The target is the PqqA binding protein from Kluyvera intermedia.

Target sequence: MKDNVIPAFRRGYRMQWEAAQDSHVVLYPEGMAKLNETAVAILELVDGKQDVAAIVATLDARFPDAGGVGDDVKEFLQSAIEQKWIQCREPE

Starting binder: SLNFNVETMPAKEFLKELLNDKEYVEELKKRGYSDKEIEEIKELLEKGLVTPRLYAEDGFPMFELYPQ

The two are predicted to dock like this:
């Protein structure tokens, strides 16, 4: 995954708070996915505007004791792409 | 390192859980559903006669039912 790609939620996929699950979820027509706080922290930054480098930089600053989170973030985003939650575009 | 956890659930199973959640059912009734309609939906889901597709209205999980 290149650092300059820009992730965005695919049509019909959204993150929201779900009171019945007491959790944030990704909601989509065929189901839902429960998210822990770390997954939420990544997906809150998926706005279709900022690239992976910017997302990683924000999370490195937020989690300084984690010792650099770039590989973890990319692994999660690759999983979200495989599950069709998000798609990435290259900058113009 | 960060630890990510994701647990998925099919729409049918999620809707069954929602329809057994008292607060969800109370809100669904405010949106125009009767107790009878809700029990009929539960029965259709249990019998496998419908496939739900989920969407949200202002963050409230809603559904459409399609015959199987």
């Amino acid at each position: 995954m290149k650092d300059n790609v820009i992730p965005a939620f695919r049509r019909g996929y959204r993150m929201q708070w779900e009171a019945a699950q007491d959790s944030h979820v990704v909601l989509y027509p065929e189901g839902m996915a429960k998210l822990n706080e770390t997954a939420v922290a990544i997906l809150e930054l998926v706005d279709g505007k900022q690239d992976v480098a910017a997302i990683v930089a924000t999370l490195d600053a937020r989690f300084p004791d984690a010792g650099g989170v770039g590989d973890d973030v990319k692994e999660f985003l690759q999983s979200a792409i495989e599950q069709k939650w998000i798609q990435c575009r290259e900058p113009e | 390192s960060l630890n990510f956890n994701v647990e998925t659930m099919p729409a049918k199973e999620f809707l069954k859980e929602l329809l057994n959640d008292k607060e969800y059912v109370e809100e669904l009734k405010k949106r125009g559903y009767s107790d009878k309609e809700i029990e009929e939906i539960k029965e259709l889901l249990e019998k496998g006669l419908v496939t739900p597709r989920l969407y949200a209205e202002d963050g409230f999980p809603m559904f459409e039912l399609y015959p199987q």

Every structure and binding outcome described here is predicted by computer rather than measured.

## Mutant 1

Binder A11, in the first helix, lies against target E30, and L54, in the second strand, against target L27, P29 and G31. Both also form backbone hydrogen bonds. What do A11->N and L54->W do together?

Prediction: The mutant is a much poorer predicted binder and cannot be placed reliably on the target. Either larger side chain may crowd the target's P29 loop. The starting design remains the parent.

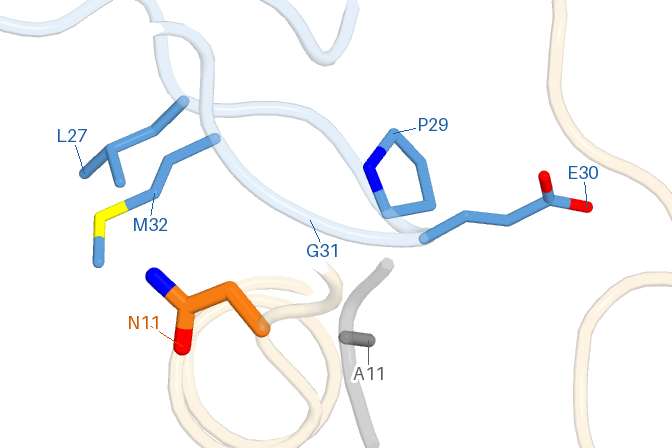
A11->N is shown near target P29, E30 and G31, with the old side chain gray, the new one orange and target residues blue. Here and below, any dashes link polar atoms that lie close in one sampled model; the text counts only contacts that most of the models share.

## Mutant 2

Binder T8, in the first strand, rests on target A33. How does T8->I fare?

Prediction: It is a comparable predicted binder, and the parent stays. Isoleucine only grazes target Y28, M32, A33 and Q83, so its extra hydrophobic surface probably gains little burial.

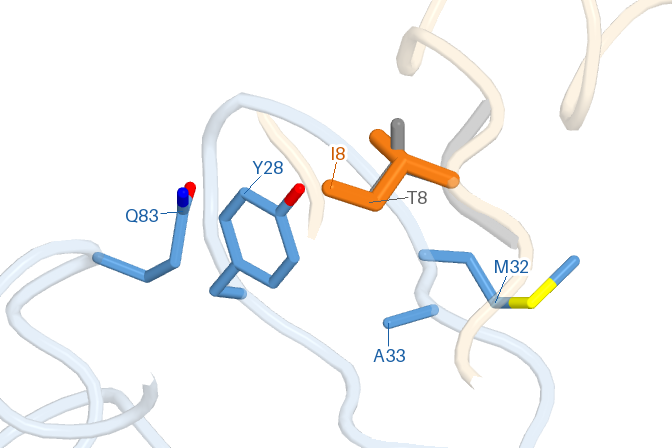
T8->I is shown with target Y28, M32, A33 and Q83.

## Mutant 3

Binder N3, in the opening loop, makes a backbone hydrogen bond to target N36, while V6, in the first strand, touches target W85. What follows from N3->S with V6->I?

Prediction: Predicted binding is about the same, and neither mutation is kept. S3 adds a bond to target T38 and I6 reaches target F76, but lost packing at binder L2 and F4 may offset this.

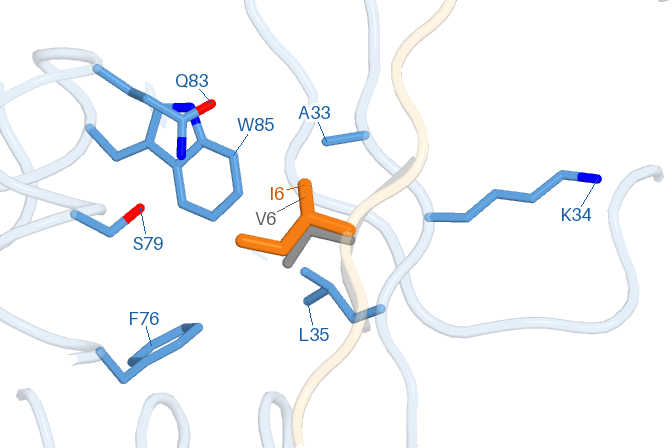
V6->I is shown with target L35, F76 and W85.

## Mutant 4

In the binder's first helix, F14 contacts target E18, Q21, L27 and M32, while L18 skims target E18 and A20. What is the effect of F14->L with L18->K?

Prediction: The result is a poorer predicted binder and is dropped. K18 forms a salt bridge with target E18, but L14 retains only M32, and the binder's opening loop loses several contacts. The charge pair apparently cannot repay the lost packing.

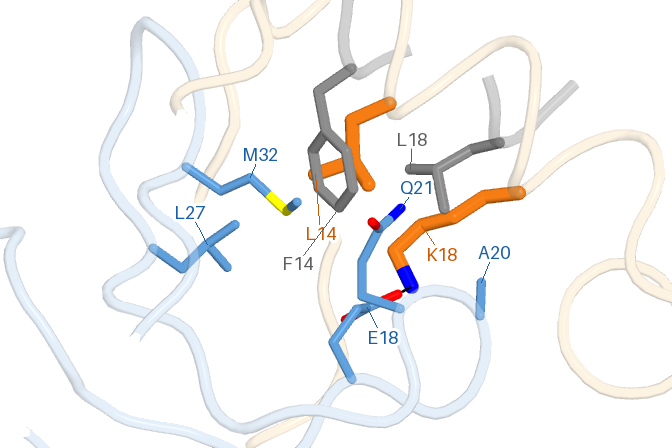
F14->L and L18->K are shown with target E18, A20, Q21, L27 and M32.

## Mutant 5

Binder P10, at the end of the first strand, brushes target E30 and G31. What does P10->S do?

Prediction: It makes a better predicted binder, which becomes the parent. Serine touches the same residues just as lightly and a few contacts elsewhere disappear, so the contacts do not explain the gain.

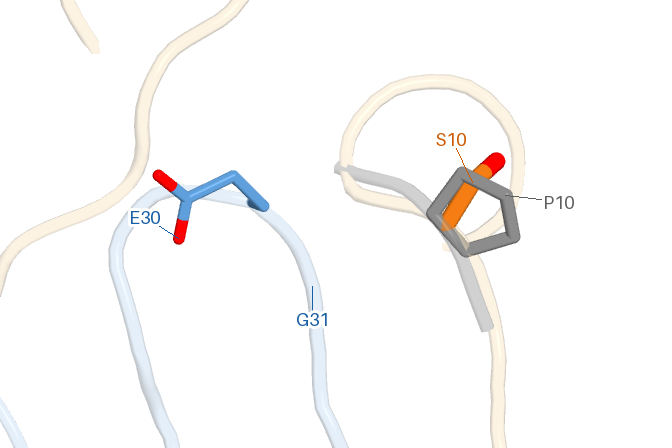
P10->S is shown beside target E30 and G31.

## Mutant 6

Binder M9, in the first strand, pairs its backbone with target M32 and packs against it. Binder P61, in the third strand, touches target E18. How does M9->I with P61->I compare?

Prediction: This is a poorer predicted binder, so the parent stands. I9 keeps its contacts, while I61 gains target L27 and binder F14 loses it. Competition for L27 may be the cost, though neither mutation is tested alone.

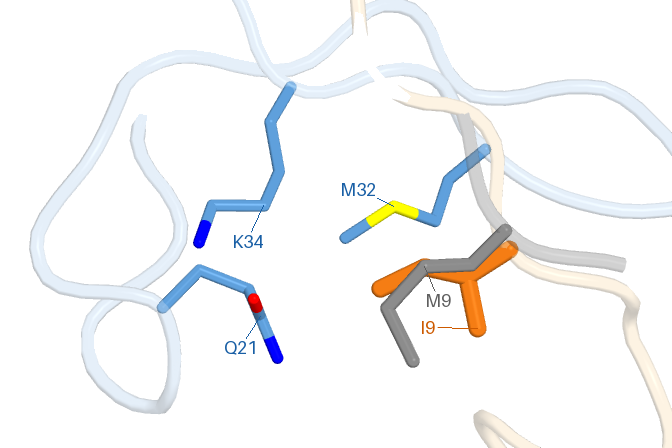
M9->I is shown with target Q21, M32 and K34.

## Mutant 7

Binder L2, in the opening loop, lies against target T38, V69 and D72, and binder A11 pairs its backbone with target E30. What happens with L2->H and A11->L?

Prediction: A much poorer predicted binder results and is discarded. No dependable bound arrangement emerges. Histidine may suit the partly hydrophobic patch badly, and leucine may be too bulky beside target E30.

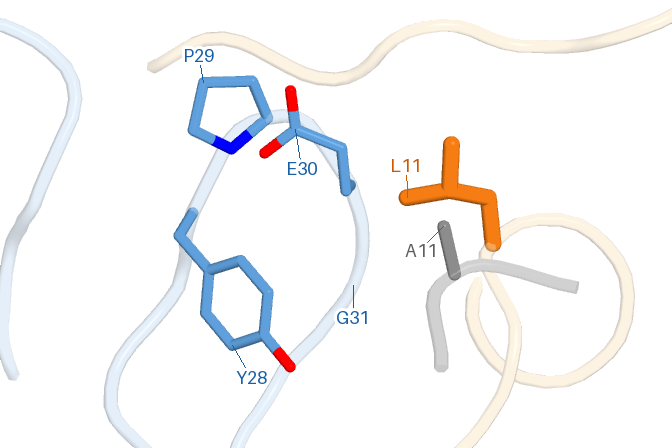
A11->L is shown with target Y28, P29, E30 and G31.

## Mutant 8

In the current parent, binder V6 touches target L35 and W85. What comes of V6->W?

Prediction: The mutant is a better predicted binder and takes over as parent. Tryptophan keeps both contacts and adds target A33, F76, S79 and Q83. Its broad ring likely fills a largely hydrophobic hollow that valine leaves partly empty.

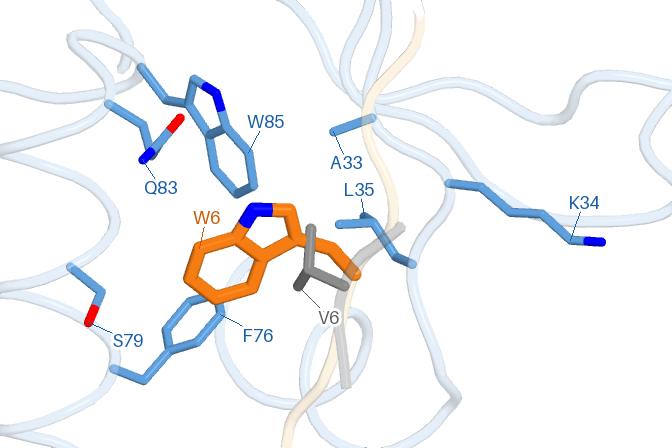
V6->W is shown with target A33, L35, F76, S79, Q83 and W85.

## Mutant 9

Binder P61 sits against target E18. How does P61->H change matters?

Prediction: It gives a poorer predicted binder and is not kept. Histidine hydrogen-bonds to target E18 and reaches L27, but binder L54 loses target L27 and G31, and binder F14 loses target Q21. The ring seems to displace its neighbours.

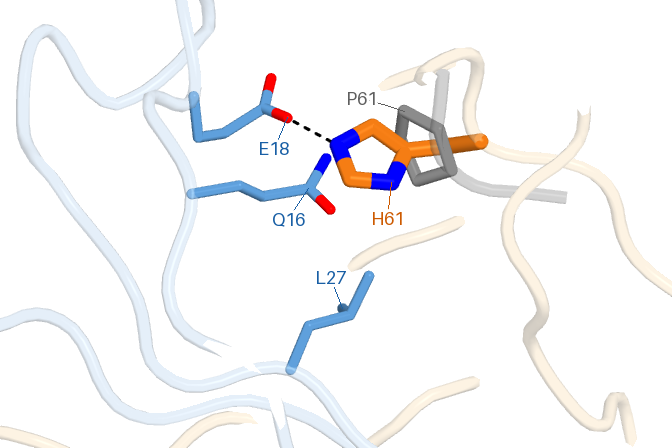
P61->H is shown with target Q16, E18 and L27.

## Mutant 10

Binder F14 touches target E18, Q21, L27 and M32, and binder L54 touches target L27, P29 and G31. What do F14->Y and L54->F bring?

Prediction: Together they make a better predicted binder, and both are carried forward. Y14 loses target Q21 but hydrogen-bonds to E18. F54 packs only against target L27 while keeping its backbone bond to P29, and binder P61 now reaches L27 too. The added hydrogen bond and closer enclosure of this leucine may both help, but their shares cannot be separated.

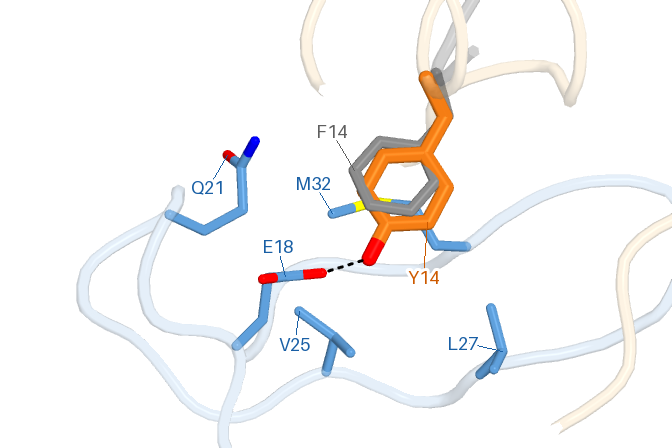
F14->Y is shown with target E18, Q21, L27 and M32.

## Mutant 11

Binder T8 rests on target A33. Binder R53, in the second strand, touches target P29 and forms a salt bridge with E30. What results from T8->W with R53->Y?

Prediction: The mutant is a much poorer predicted binder, with no trustworthy placement, and the parent is retained. One or both bulky rings may obstruct the close approach that backbone pairing needs.

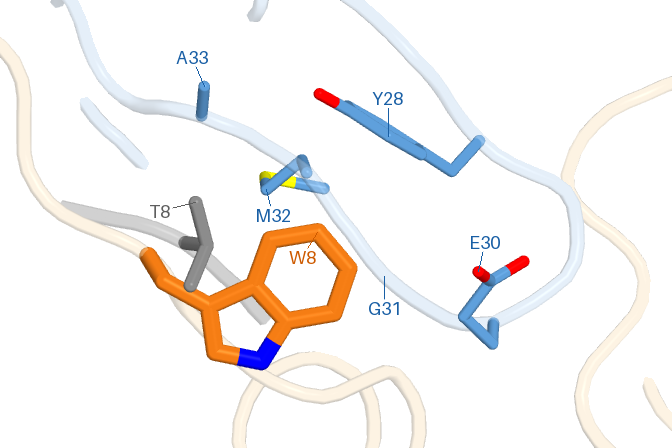
T8->W is shown with target Y28, G31, M32 and A33.

## Mutant 12

Binder R53 still contacts target P29 and pairs its charge with E30. How does R53->K fare?

Prediction: It is neither a better nor a poorer predicted binder, and arginine stays. Lysine keeps the P29 contact without the salt bridge, suggesting that this bridge contributes little.

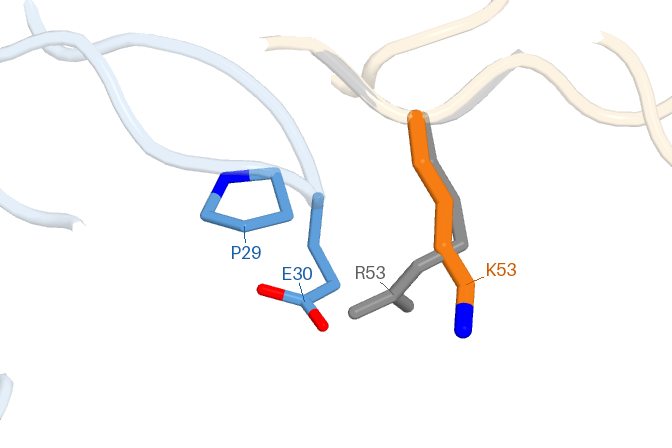
R53->K is shown beside target P29 and E30.

## Mutant 13

Binder L2 now contacts target T38, F63, V69 and D72. Binder E7, in the first strand, pairs its backbone with target K34. What do L2->R and E7->Y do?

Prediction: They yield a much poorer predicted binder and are dropped. The modelled complex is too uncertain to read. Placing a charge beside target F63 and V69 is a plausible cost, though the tyrosine may also contribute.

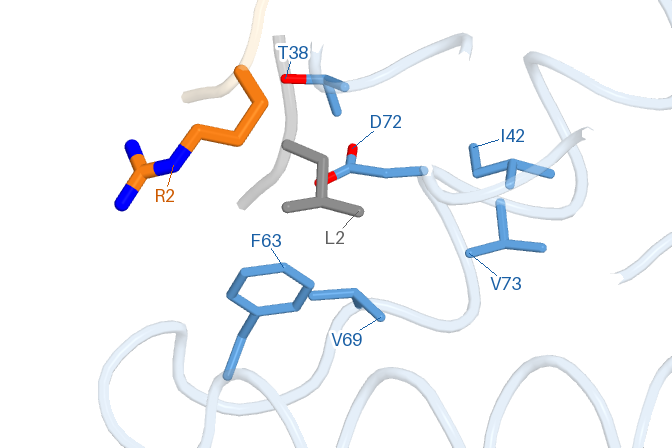
L2->R is shown with target T38, F63, V69 and D72.

## Mutant 14

Besides its packing on that patch, binder L2 makes a backbone hydrogen bond to target D72. What does L2->H do alone?

Prediction: It produces a poorer predicted binder, so leucine remains. Histidine touches target F63, A66 and V69 but loses T38 and D72, and binder S1 loses its backbone bond to target A66. The flat, more polar ring probably seats the loop less well.

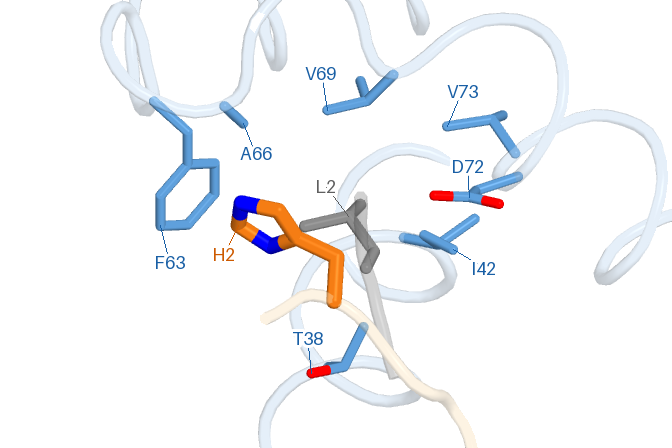
L2->H is shown with target T38, F63, A66, V69 and D72.

## Mutant 15

In this parent, binder P61 leans on target L27. What is the effect of P61->V?

Prediction: The mutant is a similar predicted binder and is not adopted. Valine keeps the L27 contact. Binder F54 gains target P29 and G31, while binder Y14 loses L27 and binder R53 loses P29, shifts that may cancel.

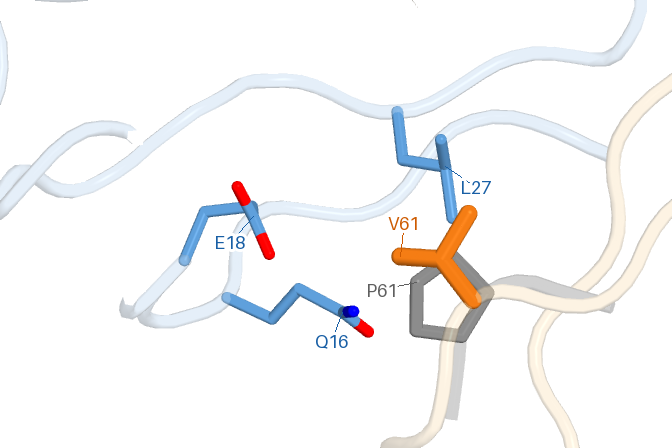
P61->V is shown with target Q16, E18 and L27.

## Mutant 16

Binder W6 spans target A33, L35, F76, S79, Q83 and W85. How does W6->M compare?

Prediction: Methionine makes a poorer predicted binder, and tryptophan stays. M6 reaches only target F76 and W85, suggesting that this hollow rewards breadth as well as hydrophobicity.

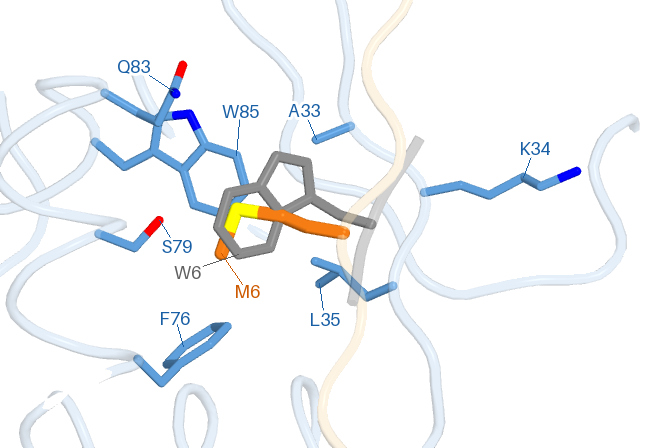
W6->M is shown with target A33, L35, F76, S79, Q83 and W85.

## What the predictions favor

The best design carries P10->S, V6->W, F14->Y and L54->F. It is a much better predicted binder than the starting design, with a confidently modelled interface.

Final binder: SLNFNWETMSAKEYLKELLNDKEYVEELKKRGYSDKEIEEIKELLEKGLVTPRFYAEDGFPMFELYPQ

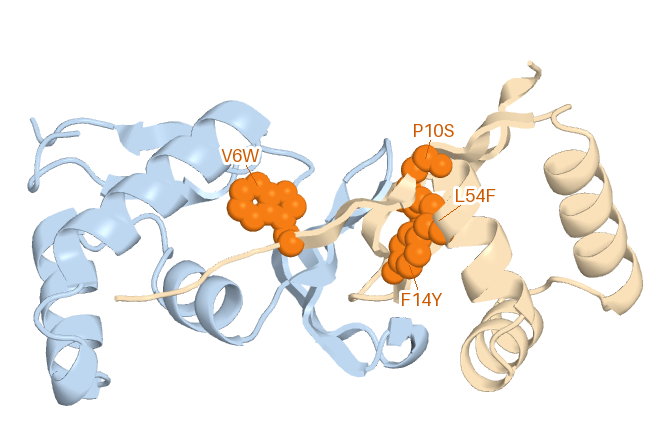
The final complex is shown with the target pale blue, the binder pale orange and side chains that differ from the start as orange spheres.

The predictions favor a binder whose backbone, at positions 5, 7, 9 and 11, hydrogen-bonds along target N36, K34, M32 and E30. Around this pairing, they favor leucine at binder position 2 against target F63 and V69, and tryptophan at position 6 against target F76 and W85. Aromatic rings at binder positions 14 and 54 cover target L27, with tyrosine at 14 also bonding to target E18. Serine is preferred to proline at binder position 10, for reasons that remain unclear.

Binder position 61 does best with compact proline or valine, and position 53 accepts arginine or lysine. The predictions disfavor histidine at binder position 2 and smaller side chains at 6. Arginine at 2, leucine at 14, tryptophan at 8 or 54, and larger residues at 11 are also suspect, though they appear only in double mutants. A new hydrogen bond or salt bridge seems to offer little when it comes with disrupted packing.